Substitutions in a minibinder against a LysR family transcriptional regulator

The binder covers a mostly helical surface of a LysR family transcriptional regulator from Pseudomonadota, where a tyrosine and a tryptophan lie among serines, arginines and a glutamate, with a glycine-rich loop nearby. Structures and outcomes alike come from computational prediction, with nothing measured in the lab.

Target sequence: MENDPRLSLRLHFDSLTFGRGKADLLQAIAEEGSISAAGRRLGMSYRRAWALVEEMNRHFRAPLVESARGGAGGGGAGLTDLGRAVLGEYRALESLVRGAPQLAALRDMLARK

Starting binder: EYEYDEEDEEFNKAIEKLIKKGEKEKLFKFVDKELKKLFKELGVKDEKVFKAYLKDMEDVAEKEMKEVNQ

Backbone model:
């Protein structure tokens, strides 16, 4: 588990790049229940977190992030069903790469020490 | 890795300064102004989304102010 290489998987679709940063933001939103708190956890400004959410919500067939419906005060946010699916598929792609025998072979070809 | 942005860093510094000083009203006015700029830039006109984002930020910032000033 320790010693997995740092993986930077970026997917370039026509009008959208989706990589680790956006996936991390989706995951943090799901865990924090808040776009602003997720941004704070990731060291991202509120403005940047909002902009990334709006970008994703525009470029997928449905929004990935929705504001909390209820709650006193009306704050908070979470993932939609599509948002959870997008995050899940991206993490599954990362897992496929991490499990590939080619990765172990590359590690074996590194210089000793 | 997240994209580097100097405006982003200045935004974060301004927010943290206002939180440390407990300047709640100034903080909320600053974020309101910045969110209006962003929505204008992106062409987003949904008032309910605007208010929801603003409330989300206000709740998080208020919680942080209480933690810093305890």
């Amino acid at each position: 588990m320790e010693n997995d290489p740092r993986l930077s998987l970026r997917l370039h679709f026509d009008s959208l790049t989706f990589g680790r940063g956006k996936a991390d933001l989706l995951q943090a939103i799901a865990e924090e229940g808040s776009i602003s708190a997720a941004g704070r956890r990731l060291g991202m400004s509120y403005r940047r977190a909002w902009a990334l959410v709006e970008e994703m919500n525009r470029h997928f067939r449905a929004p990935l992030v929705e504001s909390a419906r209820g709650g006193a005060g009306g704050g908070g946010a979470g993932l939609t069903d599509l948002g959870r699916a997008v995050l899940g598929e991206y993490r599954a792609l990362e897992s496929l790469v991490r499990g590939a025998p080619q990765l172990a072979a590359l590690r074996d070809m590194l210089a000793r020490k | 890795e997240y994209e580097y942005d100097e405006e982003d860093e200045e935004f974060n510094k301004a927010i943290e300064k206002l939180i440390k000083k407990g300047e709640k009203e100034k903080l909320f006015k600053f974020v309101d102004k910045e969110l209006k700029k962003l929505f204008k830039e992106l062409g987003v006109k949904d008032e309910k989304v605007f208010k929801a984002y603003l409330k989300d930020m206000e709740d998080v910032a208020e919680k942080e102010m209480k933690e810093v000033n305890q």

The binder has 70 residues and three helices. Each variant is built on and compared with the reference, meaning the best design so far.

1. This variant substitutes I to W at position 15 in helix 1, V to K at position 44 in a loop, and V to N at position 49 in helix 3. I15 grazes target Y46, while V44 rests on target E54 and V49 only brushes it. The variant ranks worse. W15 lies against target R40, K44 forms a salt bridge with E54, and N49 just reaches target S67. Binder F11 and V31 lose their packing on target R47 and W50, respectively, but no single substitution can be blamed.

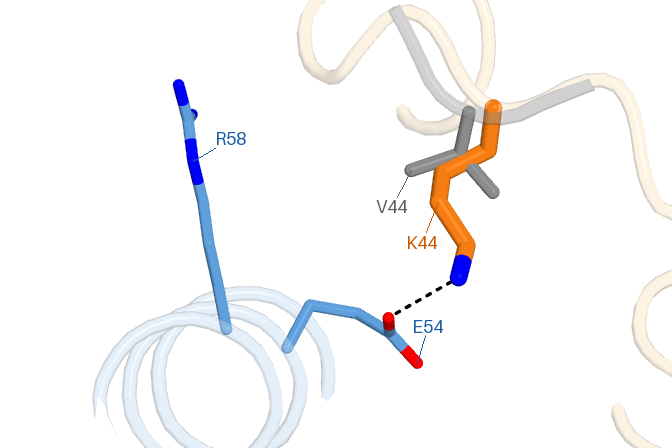
V to K at position 44 near target E54 and R58, with the old side chain gray, the new one orange and target residues blue. Dashes in these pictures mark polar contacts in a single prediction; the text counts only contacts that most of the models share.

2. The substitutions are N to Q at position 12 in helix 1, and F to Y at position 30 and L to M at position 38 in helix 2. N12 touches target S45, F30 has no lasting contact, and L38 sits against target R47, W50 and A51. Predicted affinity is about unchanged, and the reference stays. Q12 adds a hydrogen bond to the backbone of target Y46, Y30 remains off the interface, and M38 keeps leucine's partners, suggesting that a flexible hydrophobic chain fits there too.

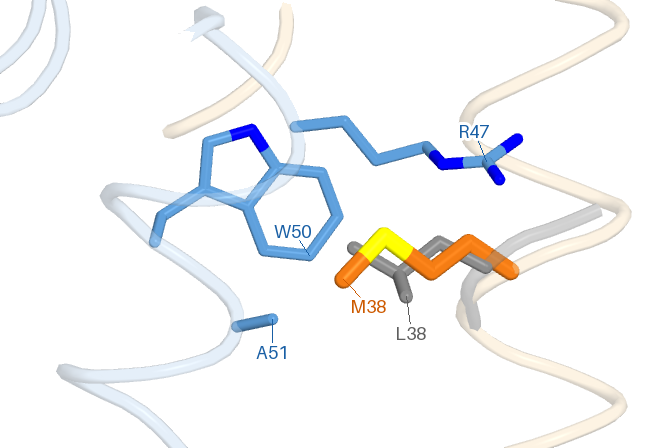
L to M at position 38, with target R47, W50 and A51.

3. L to W at position 38 comes with Y to R at position 53 in helix 3. L38 contacts target R47, W50 and A51; Y53 lies against target I35, W50 and E54 and hydrogen bonds to E54. The pair comes out behind in the prediction. W38 retains only R47, while R53 keeps I35 and W50 and forms a salt bridge with E54. Tryptophan may be too bulky for leucine's place, though this variant cannot separate the two effects.

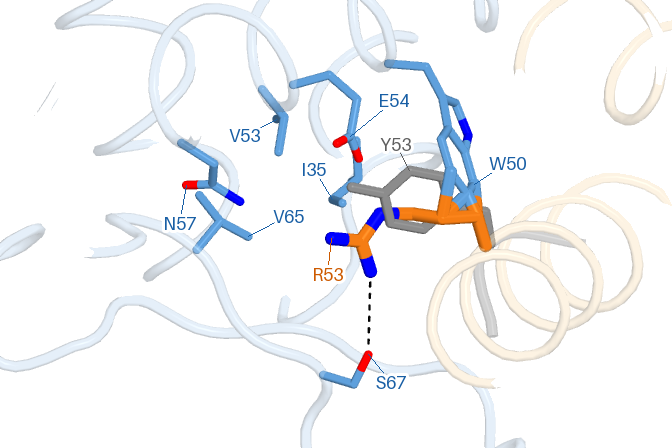
Y to R at position 53, with target residues including I35, W50 and E54.

4. The only substitution is L to S at position 35, where helix 2 leans on target W50. Predicted affinity falls. S35 makes no stable target contact, and binder V31 also loses touch with W50. Serine is probably too small and polar to help cover the indole ring.

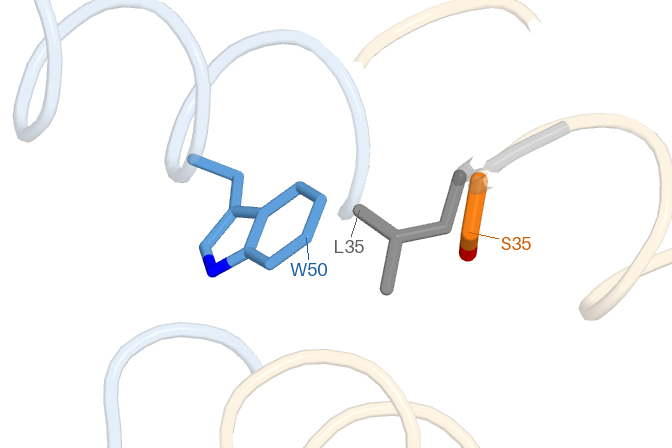
L to S at position 35, beside target W50.

5. Helix 3 takes V to H at position 60 and E to R at position 64. V60 touches target S36 and A37, and E64 forms a salt bridge with target R40. The variant ranks better and becomes the reference. H60 keeps valine's contacts, extends to target R40 and Y46, and hydrogen bonds to Y46. R64 lies against R40, bringing like charges together. Histidine's reach and polar ring seem the likelier source of the gain, but neither substitution is tested alone.

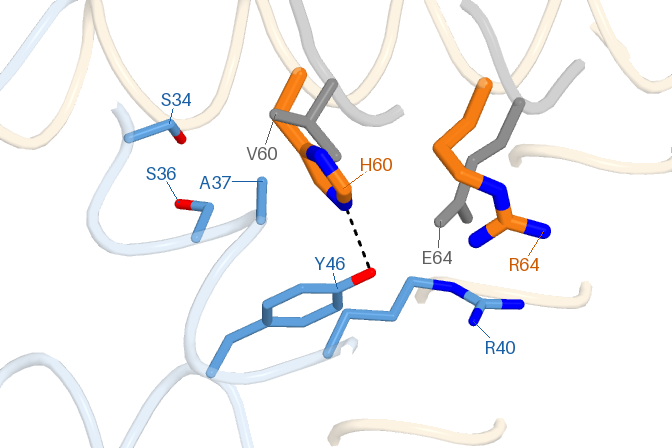
V to H at position 60 and E to R at position 64, with target S34, S36, A37, R40 and Y46.

6. Y to R at position 53 now appears alone, replacing the tyrosine that contacts target I35, W50 and E54. Predicted affinity rises, and R53 is carried forward. It stays against I35, gives up W50 and turns the hydrogen bond with E54 into a salt bridge, while binder F39 also reaches E54. Charge pairing probably explains the gain. This points to W38 as the problem in variant 3, although the reference has changed since.

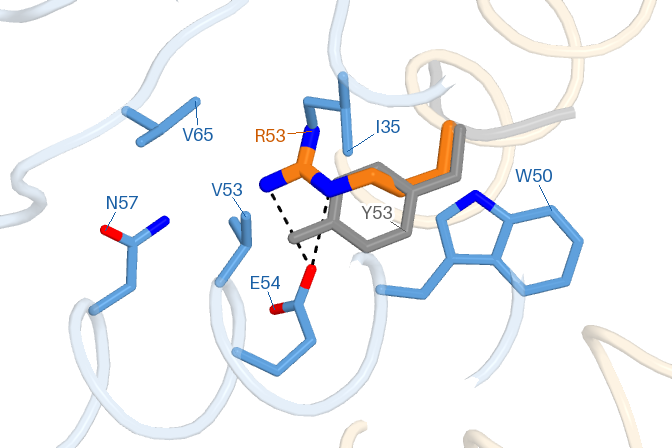
Y to R at position 53, among target residues including I35, W50 and E54.

7. I to E at position 15 replaces a helix 1 side chain that, in the current reference, rests on target Y46. The variant ranks far worse. The binder cannot be placed with confidence, so there are no new contacts to interpret. A plausible cause is the cost of burying a charge where a hydrophobic group met the tyrosine ring.

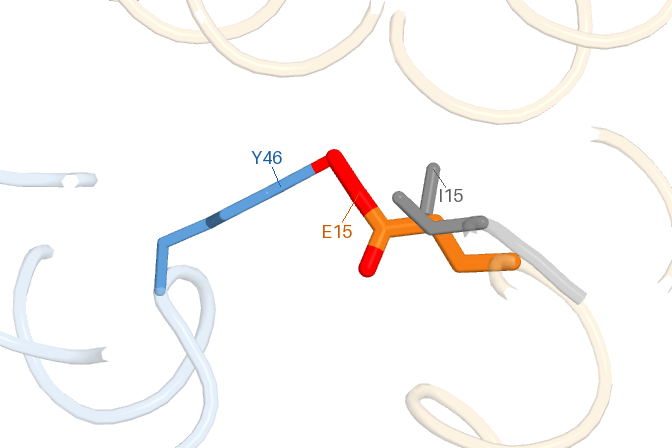
I to E at position 15, beside target Y46.

8. This variant combines D to E at position 8 in helix 1, V to K at position 44, and M to T at position 57 in helix 3. On the target, D8 hydrogen bonds to S45 and pairs with R47, V44 touches E54, and M57 lies against Y46 and W50. The variant comes out ahead in the prediction and becomes the reference. E8 keeps the S45 bond and contacts target R48, and K44 adds a salt bridge with E54. T57 preserves methionine's packing while hydrogen bonding to target S36 and W50. These polar contacts may all help, but the credit cannot be divided.

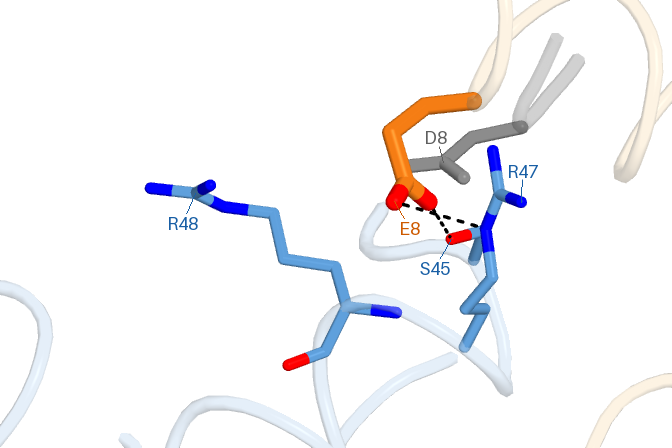
D to E at position 8, with target S45, R47 and R48.

9. L to W at position 38 is paired with T to L at position 57. L38 now touches target W50 and A51, while T57 hydrogen bonds to target S36 and W50 and rests against Y46 and W50. Predicted affinity falls sharply. W38 contacts target R47 and W50 but misses A51, and L57 keeps the packing without the hydrogen bonds. Crowding, lost bonds or both could be responsible.

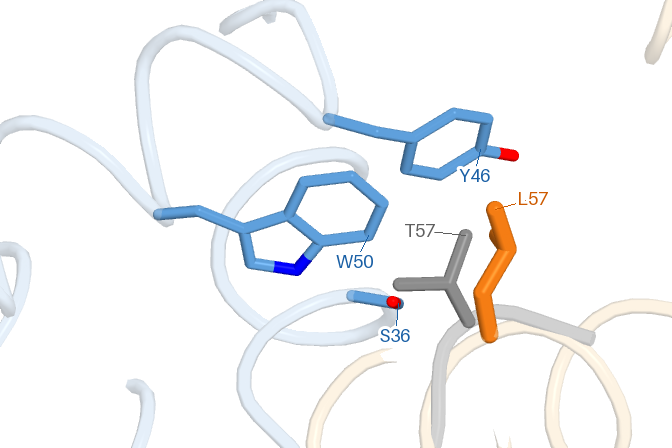
T to L at position 57, with target S36, Y46 and W50.

10. L to W at position 38 is made by itself, removing the leucine next to target W50 and A51. It comes out far behind in the prediction, with no reliable bound arrangement. This substitution alone is enough for a large loss, probably because the rigid double ring fits poorly beside W50.

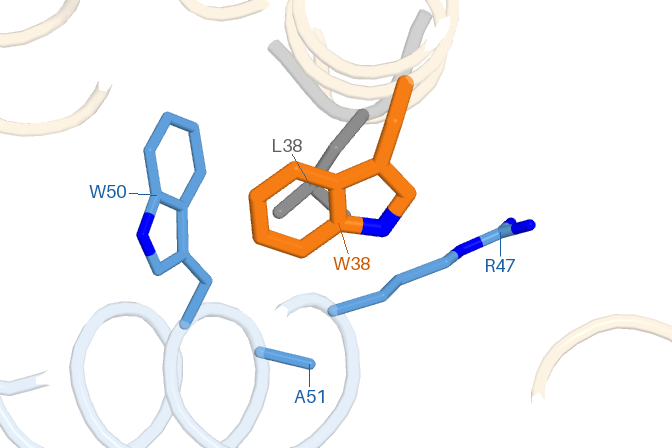
L to W at position 38, with target R47, W50 and A51.

11. E to D at position 8 accompanies L to W at position 38. E8 contacts target S45 and R48, and L38 contacts target W50 and A51. The variant ranks far worse. D8 bonds to S45 and forms a salt bridge with target R47. W38 touches R47, W50 and A51, yet binder V31 and E34 both lose W50, suggesting that the large ring displaces its helix 2 neighbours.

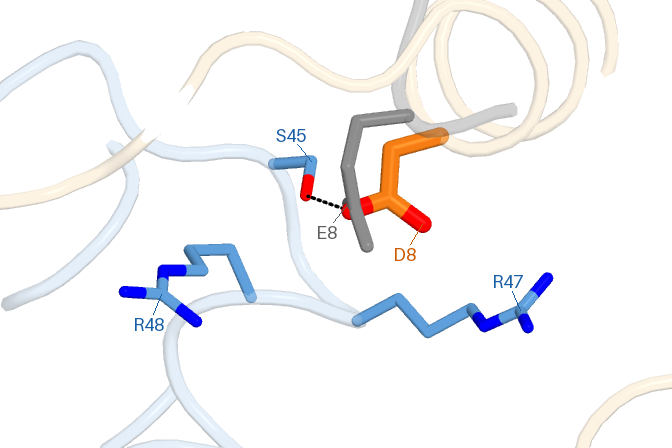
E to D at position 8, with target S45, R47 and R48.

12. The substitutions are Y to W at position 4, in the N-terminal loop, and D to S at position 59 in helix 3. Neither original residue touches the target consistently. The variant comes out about level in the prediction and is not kept. W4 reaches target M44, and S59 hydrogen bonds to the backbone of target G73. These contacts at the rim apparently add little.

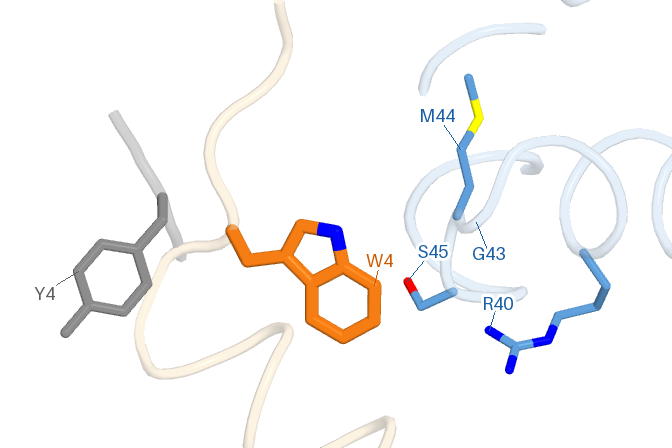
Y to W at position 4, with target R40, G43, M44 and S45.

13. Y to W at position 4 joins K to I at position 44 and T to L at position 57. Y4 has no regular partner, K44 pairs with target E54, and T57 bonds to target S36 and W50. Predicted affinity falls steeply. W4 spreads over target G43, M44 and S45, while I44 and L57 keep their packing but lose the salt bridge and hydrogen bonds. Since W4 is tolerated in variant 12, those polar losses are the likelier cause, in unknown proportions.

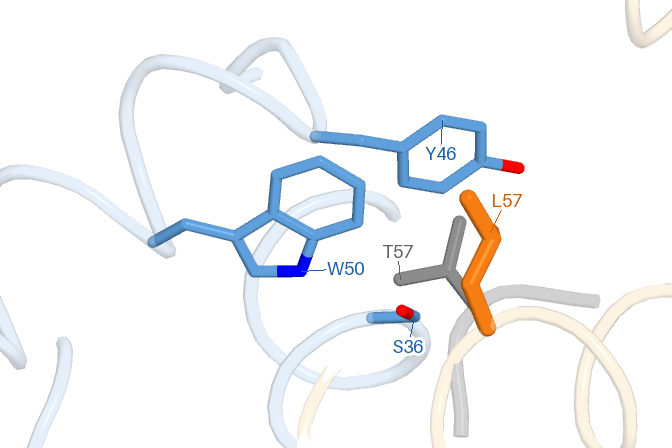
T to L at position 57, beside target S36, Y46 and W50.

14. K to Y at position 55 changes a helix 3 residue lying along target G73, G74 and G75. The variant ranks far worse, and its placement on the target is uncertain. Contacts therefore offer no explanation, though a stiff ring may suit this glycine loop less than a flexible lysine does.

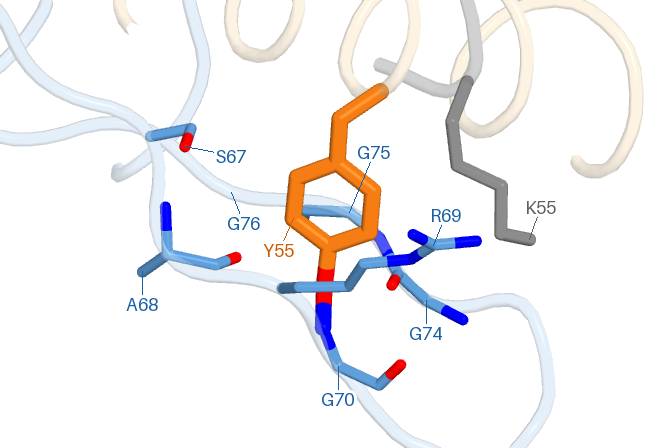
K to Y at position 55, with target residues including S67, G74, G75 and G76.

15. E to D at position 8 is combined with L to S at position 35. E8 contacts target S45 and R48, and L35 covers target W50. The variant comes out behind in the prediction. The binder shifts, with D8 still on S45 and R48, and S35 touching W50 and hydrogen bonding to target Y46. Binder V31 and E34 lose W50, so poorer cover of that ring is the likely cost, as in variant 4.

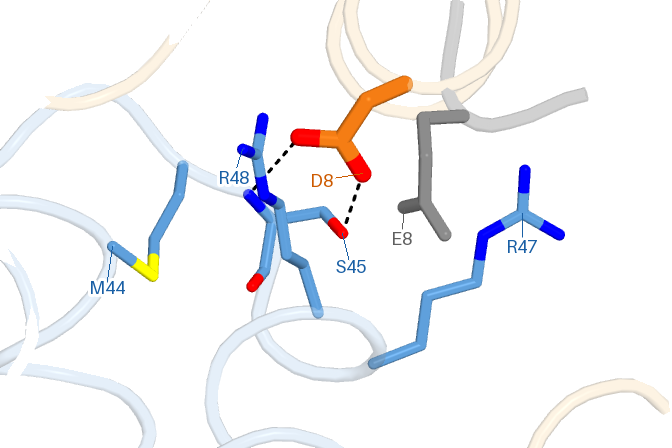
E to D at position 8, with target M44, S45, R47 and R48.

16. Y to W at position 4 comes with E to D at position 8. Y4 lacks a lasting contact, while E8 bonds to target S45 and touches R48. The variant ranks about the same, and the reference stays. W4 finds no stable partner, and D8 forms a salt bridge with target R47 instead. Either acidic residue seems to suit this basic patch.

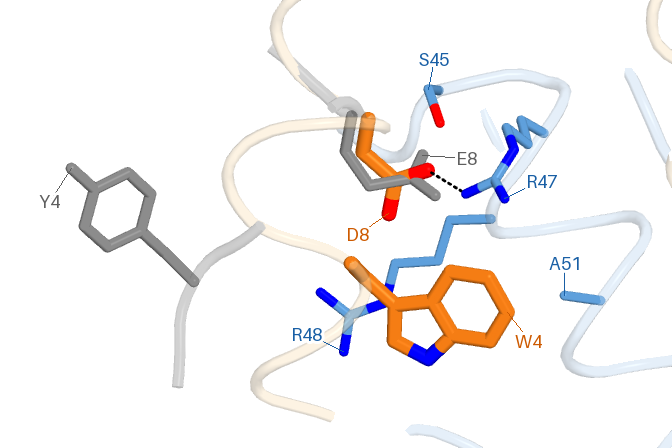
E to D at position 8 and Y to W at position 4, with target S45, R47, R48 and A51.

The best design is variant 8, which carries E8, K44, R53, T57, H60 and R64. It ranks far better than the start, and its predicted interface is confident.

Final binder: EYEYDEEEEEFNKAIEKLIKKGEKEKLFKFVDKELKKLFKELGKKDEKVFKARLKDTEDHAEKRMKEVNQ

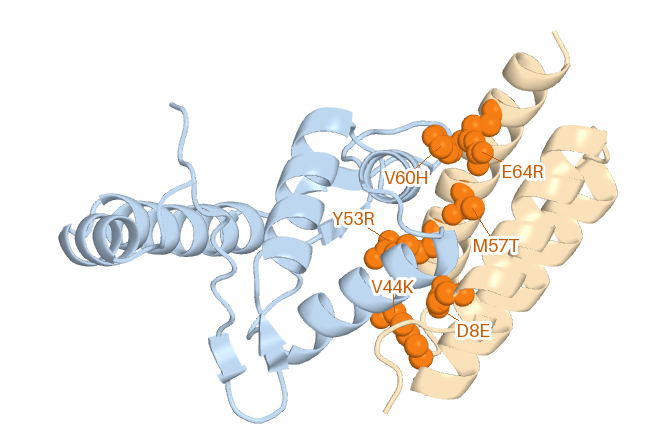
The whole final complex, with the target pale blue, the binder pale orange and side chains that differ from the start as orange spheres.

The predictions favor medium-sized hydrophobic side chains around target Y46 and W50, supplied by binder I15, L35 and L38 alongside F11 and V31. Methionine also appears acceptable at position 38. Around this core they favor polar partners: arginine at position 53 for target E54 and, on the evidence of combined substitutions, lysine at 44, threonine at 57 and histidine at 60. Either acidic residue serves at position 8. Binder D56 hydrogen bonds to target S34 and S36, but is never varied.

The predictions disfavor tryptophan at binder position 38, serine at 35, glutamate at 15, tyrosine at 55, and replacing both K44 and T57 with isoleucine and leucine, respectively. Extra rim contacts from positions 4 and 59 bring no evident gain in predicted affinity.